A leucine in one loop of the target, an SRPBCC family protein from Mycobacteroides, is touched by all three helices of the 79-residue starting minibinder. All structures and binding effects described here come from computation, and none has been measured.

Target: MPFIKRCYPASVDRVWSVFVGLEDPAPDEPGLWSFDATGYEPVVGKKFNLRCLPILGTRFNGNFDCKVIAVEPQKLWVTTLEAEASRGPSARWVQQVAFTDHYGGTILNWNLSGVQTADPHERFLYRFYSGSASQALTDLGNYLERTRPQLWQTAR

Starting binder: MKSDKELEREFNLIIKAYRAFFKSMARSNPEALKELLNEMKESYEESLSEYTDEDEKKRLKLLYKKLSDIIKDFISKLE

This is the structural model for those sequences.
């Protein structure tokens, strides 16, 4: 079972708000996602697309048809991911992100289920997607640090 | 829009993923690995003809060049 664990020195409320507000925070800043997300809103039932570079030599064209299936504020965010195939079967995954308070900070757990690891094309897609997710979660941490509330800094 | 930094990280992740894929295929289905080189060329040429941004074309060309070198190395080891 593939998963990623991250610890953020930021409250669960703050981590959640940044994570689910997946719209670009400013035109000149790096996005929090490595994919172009079209039509995303953090609302159960919302369908959206994730798009990446063409995946040369595989059956996958780089487009994911996605749907938000759970939003529990500050606790759980879940989507389906269906990777389009030009021929043969699509990859059909469930992406889950869980948030836990940890001494005033946040533990974030990301995982995928439904990955068919016996299929070499799906293993490649999984490694690519997981790497992109890992990078996005690192960028989230960097963003949280850059935007740290100034309360204690101004009170010195 | 993706930054240069984000594109470079994505590129490195793609290369790493492809190495693992080629290694797995070389072990389990070496004839398919040889066919994959041709399929990559066809995918590349079709994608290149559809791109309009010169920077994206440049990155796709670099990707294909690196992947071609890598897969040819795996194929040479089958002999």
């Amino acid at each position: 079972m593939p998963f990623i664990k991250r610890c953020y020195p930021a409250s669960v409320d703050r981590v959640w708000s940044v994570f689910v507000g997946l719209e670009d925070p400013a035109p000149d800043e790096p996005g929090l996602w490595s994919f172009d997300a079209t039509g995303y809103e953090p609302v159960v039932g919302k369908k959206f697309n994730l798009r990446c570079l063409p995946i040369l030599g595989t059956r996958f064209n780089g487009n994911f048809d996605c749907k938000v299936i759970a939003v529990e504020p500050q606790k759980l965010w879940v989507t389906t991911l269906e990777a389009e195939a030009s021929r043969g079967p699509s990859a059909r995954w469930v992406q889950q992100v869980a948030f836990t308070d940890h001494y005033g900070g946040t533990i974030l757990n990301w995982n995928l289920s439904g990955v068919q690891t016996a299929d070499p094309h799906e293993r490649f897609l999984y490694r690519f997607y997981s790497g992109s997710a890992s990078q996005a979660l690192t960028d989230l941490g960097n963003y949280l640090e850059r935007t740290r509330p100034q309360l204690w800094q101004t009170a010195r | 829009m993706k930054s240069d930094k984000e594109l470079e990280r994505e590129f490195n992740l793609i290369i790493k993923a492809y190495r693992a894929f080629f290694k797995s295929m070389a072990r389990s289905n070496p004839e398919a690995l040889k066919e994959l080189l041709n399929e990559m060329k066809e995918s590349y040429e079709e994608s290149l003809s559809e791109y309009t941004d010169e920077d994206e074309k440049k990155r796709l060309k670099l990707l294909y060049k690196k992947l071609s070198d890598i897969i040819k190395d795996f194929i040479s080891k089958l002999e």

This leucine is the target's L56. Binder helix 1 also reaches the target's helical residues F124, F128 and D139. Each step modifies the parent sequence, the best design up to that point.

Step 1, Y to Q at position 18, is predicted to be damaging. Binder Y18 hydrogen bonds to the backbone of target L56 and packs against target F124, whereas the variant has no reliable placement. Glutamine can donate a hydrogen bond but probably lacks the reach and aromatic surface to serve both partners.

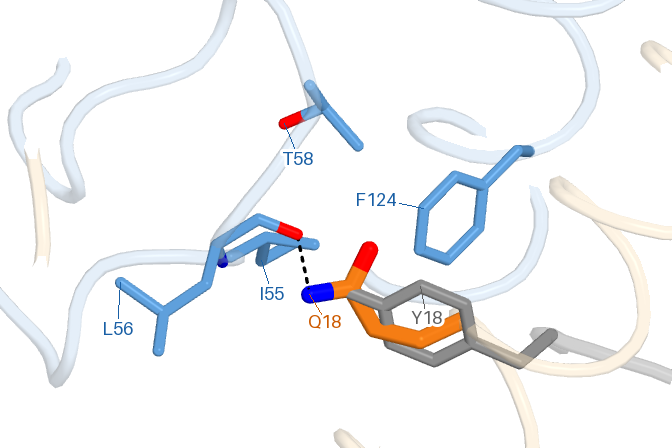
Y to Q at position 18 near target L56 and F124, with the old side chain gray, the new one orange and target residues blue. Each close-up shows one of several predicted models, with close polar atoms joined by dashes; a bond that most other predictions lack is treated as absent in the text.

Step 2 combines R to Q at position 9, L to Y at position 13 and Y to N at position 18, and predicted binding is reduced. The binder loses both the charge that pairs R9 with target D139 and the Y18 ring, while position 13 grows beside target G131 and S132. The binding mode becomes uncertain, and the effects cannot be separated.

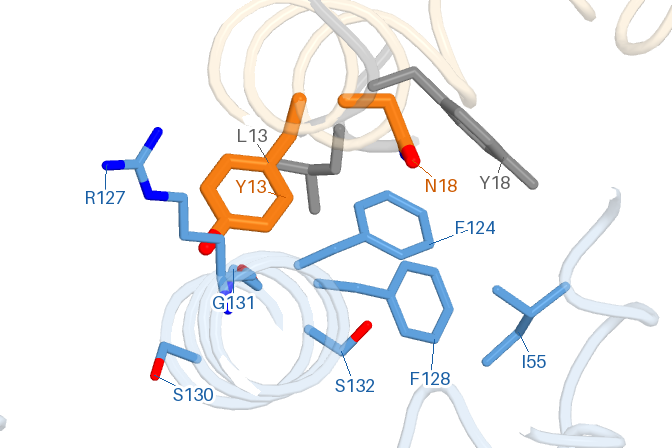
Y to N at position 18 and L to Y at position 13, overlaid near target F124, F128 and G131.

In step 3, R to W at position 9 reduces predicted binding and leaves no dependable model of the complex. Tryptophan is large but uncharged, so it cannot replace the salt bridge to target D139.

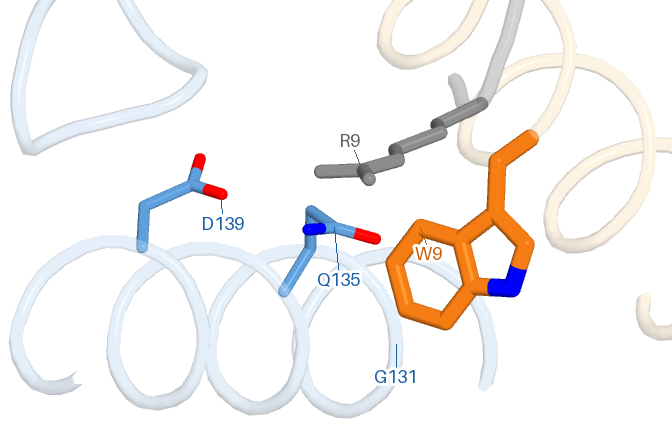
R to W at position 9, overlaid near target Q135 and D139.

Step 4 introduces E to H at position 10, Y to D at position 18 and L to A at position 60, a set predicted to be damaging. Binder E10 only grazes target S34, C52 and L53, as binder L60 does target L56. The variant cannot be placed reliably, and given step 1, losing Y18 may be enough to explain this.

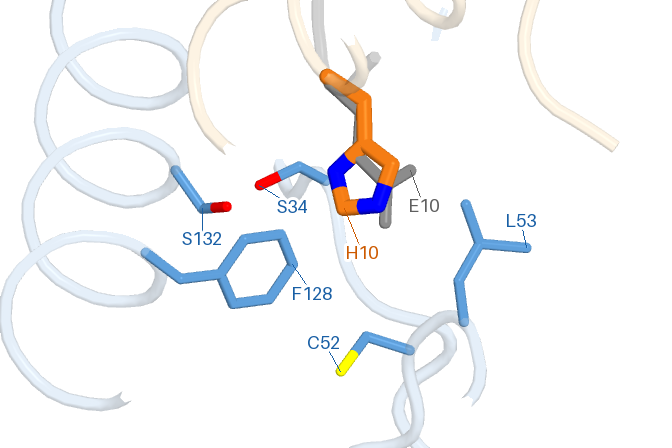
E to H at position 10, overlaid near target S34, C52 and L53.

Step 5 makes S to I at position 3, S to F at position 43 and Y to L at position 51; predicted binding is reduced. Binder S3 has no stable contact, while S43 rests on target L56 and Y51 on target P54. The variant's position is unresolved, possibly because phenylalanine crowds the loop, although no mutation is isolated.

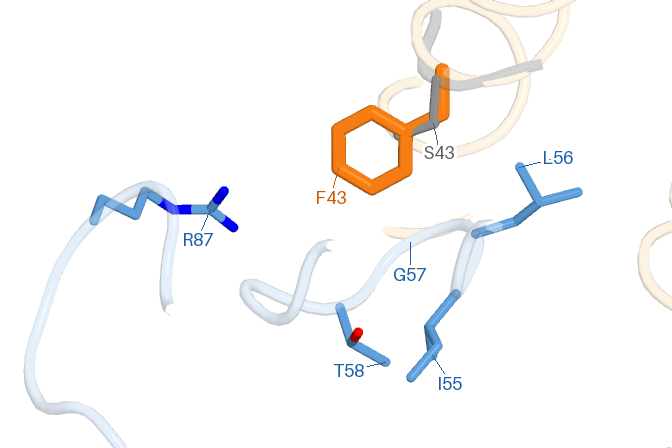
S to F at position 43, overlaid near target L56 and G57.

In step 6, R to W at position 9, Y to Q at position 18 and E to Q at position 39 are together predicted to be damaging. The first two are already unfavorable alone, and changing binder E39, which brushes target G57, does not restore a credible complex.

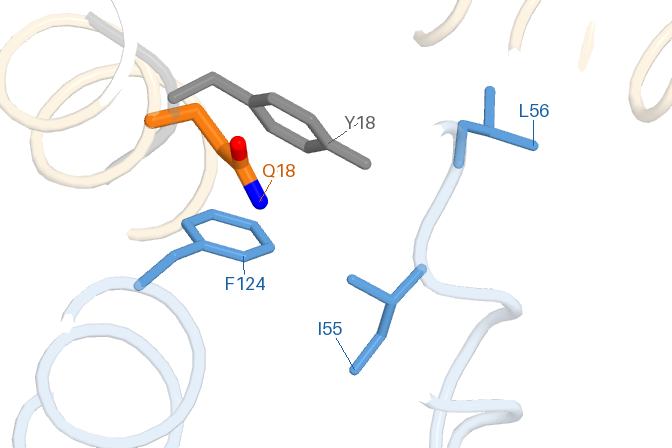
Y to Q at position 18, overlaid near target I55, L56 and F124.

Step 7, R to N at position 9, reduces predicted binding, again without a well-defined complex. A small polar residue substitutes no better than tryptophan, suggesting that target D139 needs a long, positively charged partner.

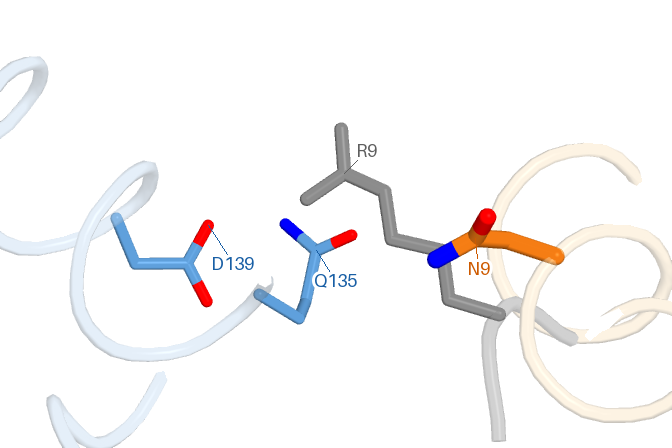
R to N at position 9, overlaid near target Q135 and D139.

Step 8, M to S at position 1, is predicted to be advantageous and gives a new parent sequence. Serine gives up the methionine's faint contact with target D36, and binder L13 now packs on target S132. These small changes do not clearly explain the gain.

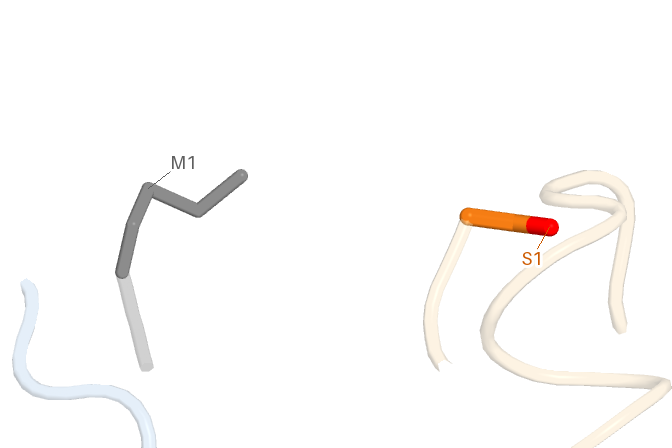
M to S at position 1, with no target residue close enough to be drawn.

With Y to V at position 18 in step 9, predicted binding is reduced and the binding mode is unclear. Valine is nonpolar but short, with no hydroxyl for the backbone of target L56. Hydrophobicity alone seems insufficient to bridge that residue and target F124.

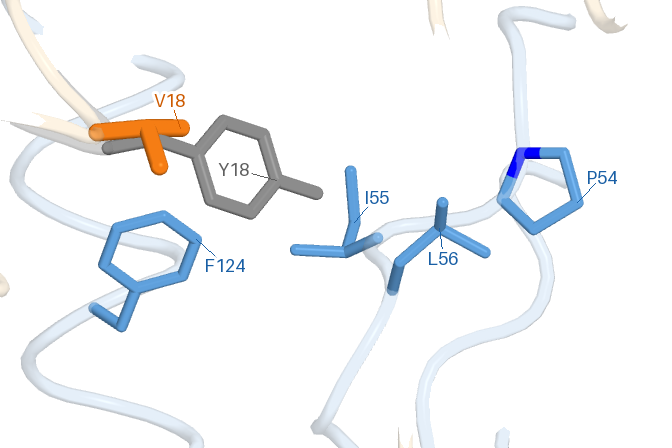
Y to V at position 18, overlaid near target L56 and F124.

Step 10 combines L to D at position 13, E to L at position 39 and R to K at position 59, and is predicted to be strongly damaging. In the parent sequence, L13 covers target G131, S132 and Q135, R59 lies on target L53, and E39 skims target G57. No reliable arrangement remains. Burying aspartate against the target helix is a plausible cause, though it is not tested alone.

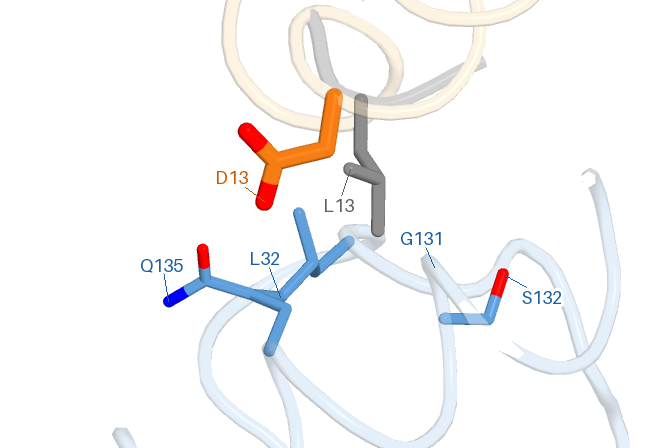
L to D at position 13, overlaid near target G131, S132 and Q135.

Step 11 applies I to M at position 14, Y to Q at position 18 and F to K at position 21, which reduces predicted binding. These binder positions cover target F124 and F128, and the variant has no convincing fit. Exchanging two rings for polar side chains probably leaves that hydrophobic patch poorly matched.

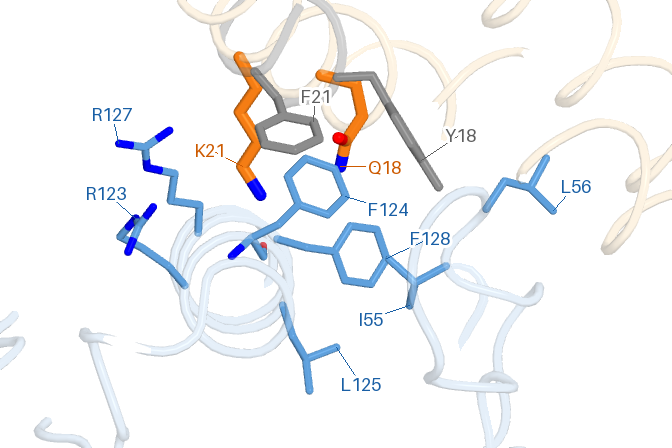
Y to Q at position 18 and F to K at position 21, overlaid near target F124, R127 and F128.

In step 12, F to A at position 11 is predicted to be strongly damaging. Binder F11 makes only marginal contact with target L53, yet the complex becomes uncertain without it. That contact hardly explains so large a loss, and the ring may instead support the binder's own helical packing.

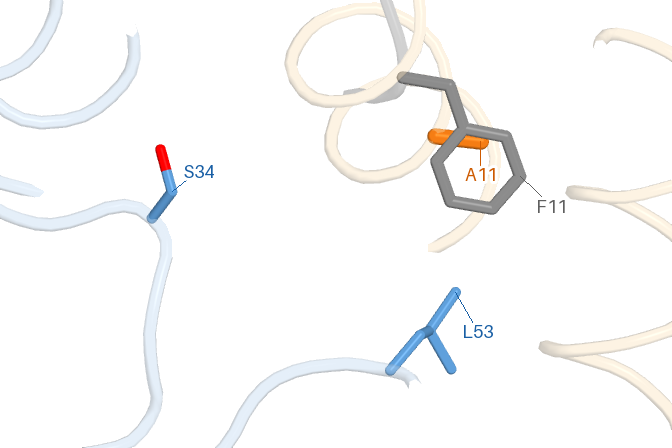
F to A at position 11 near target S34 and L53.

Step 13 makes E to Q at position 10, L to E at position 36 and Y to M at position 44, and predicted binding is reduced. Binder E10 and Y44 lightly touch target S34 and L56, respectively, while binder L36 packs on target G57. The variant is not reliably positioned, perhaps because a charge replaces that nonpolar packing.

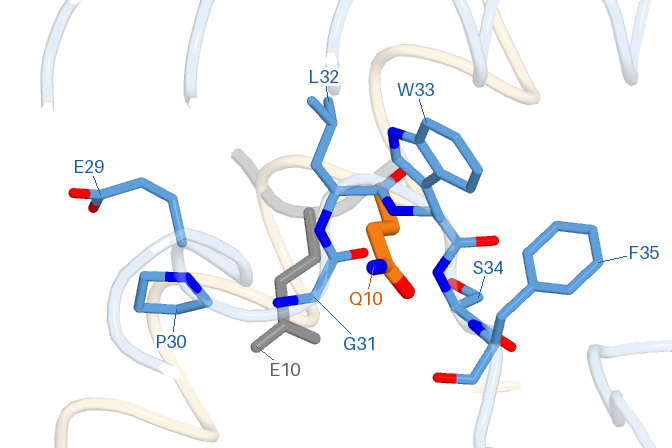
E to Q at position 10, overlaid near target W33, S34 and F35.

Predicted binding is sharply reduced in step 14, by F to L at position 11. Like alanine, leucine yields no trustworthy placement. The slight contact with target L53 again explains little, but the position appears to need phenylalanine's size or flat shape.

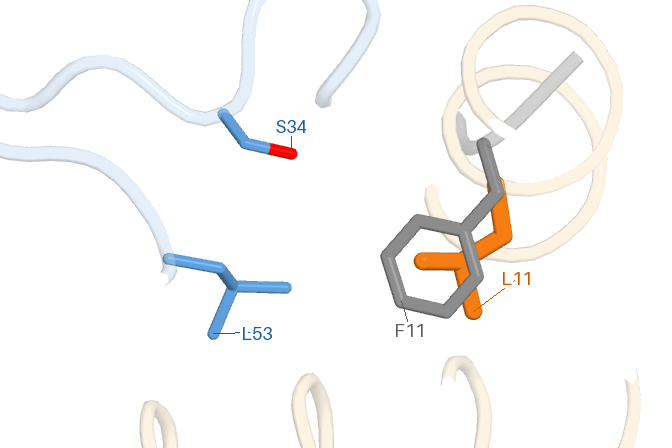
F to L at position 11, overlaid near target S34 and L53.

Step 15 combines E to Q at position 10, I to V at position 15 and Y to L at position 51. Predicted binding is greatly improved, and the variant becomes the parent sequence. Binder Q10 packs on target S34 and hydrogen bonds to its backbone, which E10 only grazed; an amide can donate to a backbone carbonyl, as a carboxylate cannot. Binder V15 stays off the interface, and L51 keeps the contact with target P54.

Elsewhere, binder K2 gains a hydrogen bond to the backbone of target F35, binder E50 bonds to target S86, and Y18 reaches target F128. Binder L13 and S43 lose their packing on target S132 and L56, respectively. Q10 is an attractive explanation, but it is not isolated, and both Q10 and L51 also occur in earlier, unfavorable combinations.

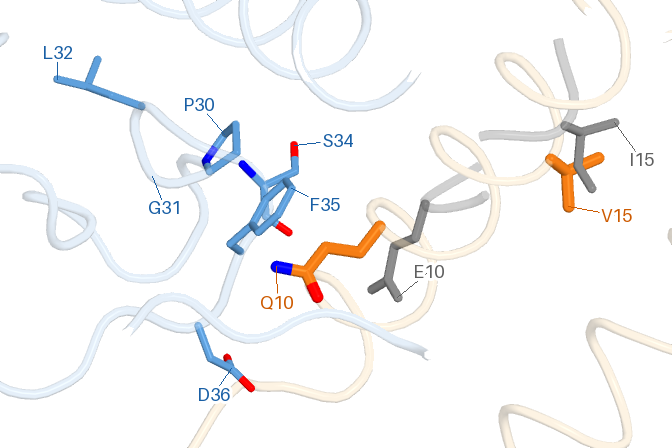
E to Q at position 10 and I to V at position 15, with target S34, F35 and D36.

In step 16, E to Q at position 6, R to Y at position 59 and L to W at position 63 are predicted to be strongly damaging. Binder Q6 trades packing on target P30 for a hydrogen bond to the backbone of target S34. Binder W63 packs on target L53, which Y59 touches less than R59 did. The binder shifts: L7 and L13 gain packing, but Y18 loses its packing on target L56 and F128, and K2 its bond to target F35. The new contacts apparently fail to offset this displacement.

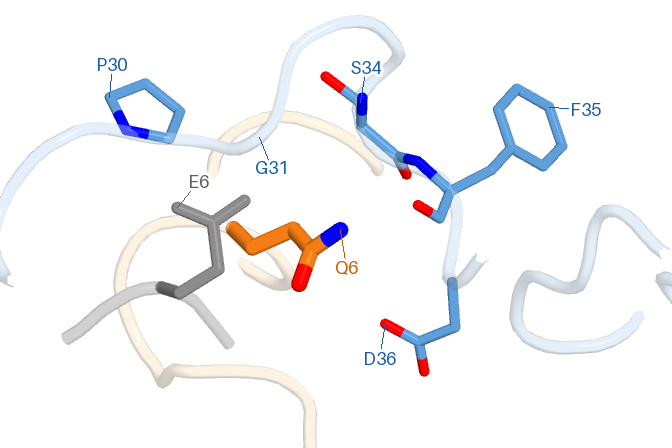
E to Q at position 6 near target P30 and S34.

Step 17 introduces A to E at position 20, L to M at position 36 and E to A at position 39; predicted binding is improved, and all three are kept. Binder M36 packs on target G57 and F124, where leucine only skimmed G57, so its longer, flexible chain may contribute. Binder E20 loses a faint contact with target R127, and A39 remains marginal at target G57. Binder S3 gains packing on target D28, while K2 loses its bond to target F35.

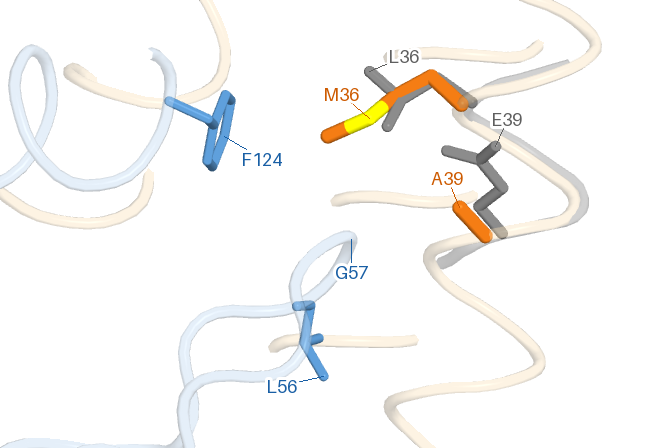
L to M at position 36 and E to A at position 39 near target L56, G57 and F124.

Step 18, with L to I at position 13, A to L at position 17 and M to I at position 40, is predicted to be advantageous and is retained. Binder I13 and I40 preserve packing on target Q135 and L56, respectively. Binder L17 covers target G131 and S132, where alanine touched F128; these small residues plausibly leave room for a larger side chain. Binder S3 moves from target D28 to hydrogen bond with P27, and Q10 packs on target S34, while Y18 and M36 lose packing on target L56 and G57, respectively. No single mutation can be credited.

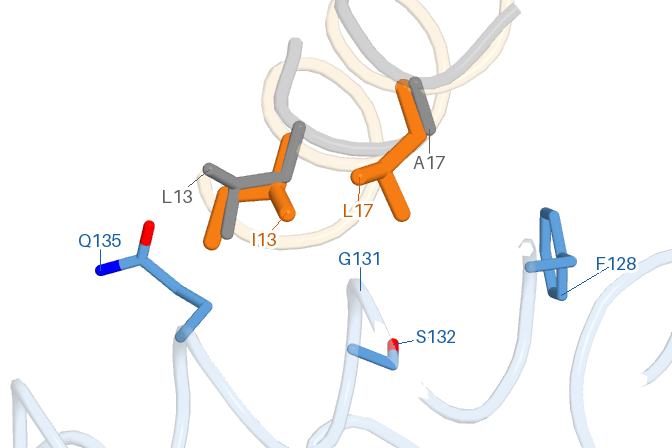
A to L at position 17 and L to I at position 13 near target F128, G131, S132 and Q135.

The best design carries the mutations of steps 8, 15, 17 and 18. Its interface is modelled with confidence, and its predicted binding is greatly improved over the start.

Final binder: SKSDKELERQFNIIVKLYREFFKSMARSNPEALKEMLNAIKESYEESLSELTDEDEKKRLKLLYKKLSDIIKDFISKLE

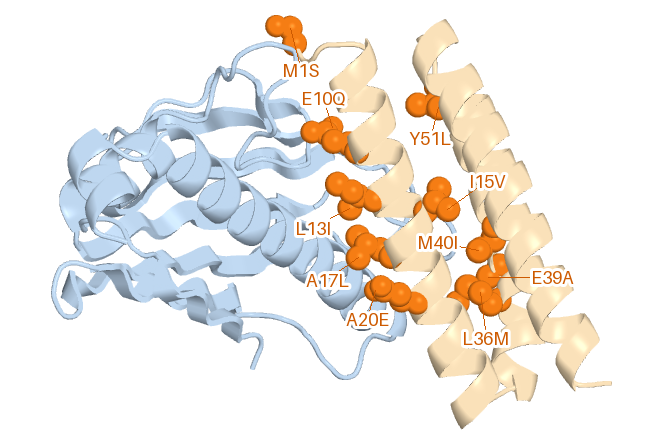
The final complex, with the target pale blue, the binder pale orange and side chains that differ from the start as orange spheres.

For this target, the predictions favor a binder that grips the L53 to G57 loop and the F124 and F128 patch together. Single mutations support tyrosine at binder position 18, linking the target's L56 backbone to those rings, arginine at position 9 opposite target D139, and phenylalanine at position 11 beside target L53. In the final model, binder I40, Y44, L60, L63 and L67 surround target L56, while binder I14 and F21 cover the aromatic patch. Binder E46 and E56 form salt bridges with target R87 and R51, respectively.

Combined mutations give weaker support for glutamine at position 10 against the backbone of target S34, aliphatic residues at 13 and 17 along the target helix, and methionine at 36. The predictions disfavor removing the rings at 11 and 18 or the charge at 9. Less certainly, they also disfavor charges at 13, 21 and 36 and bulky aromatics at 43, 59 and 63 beside the target loop.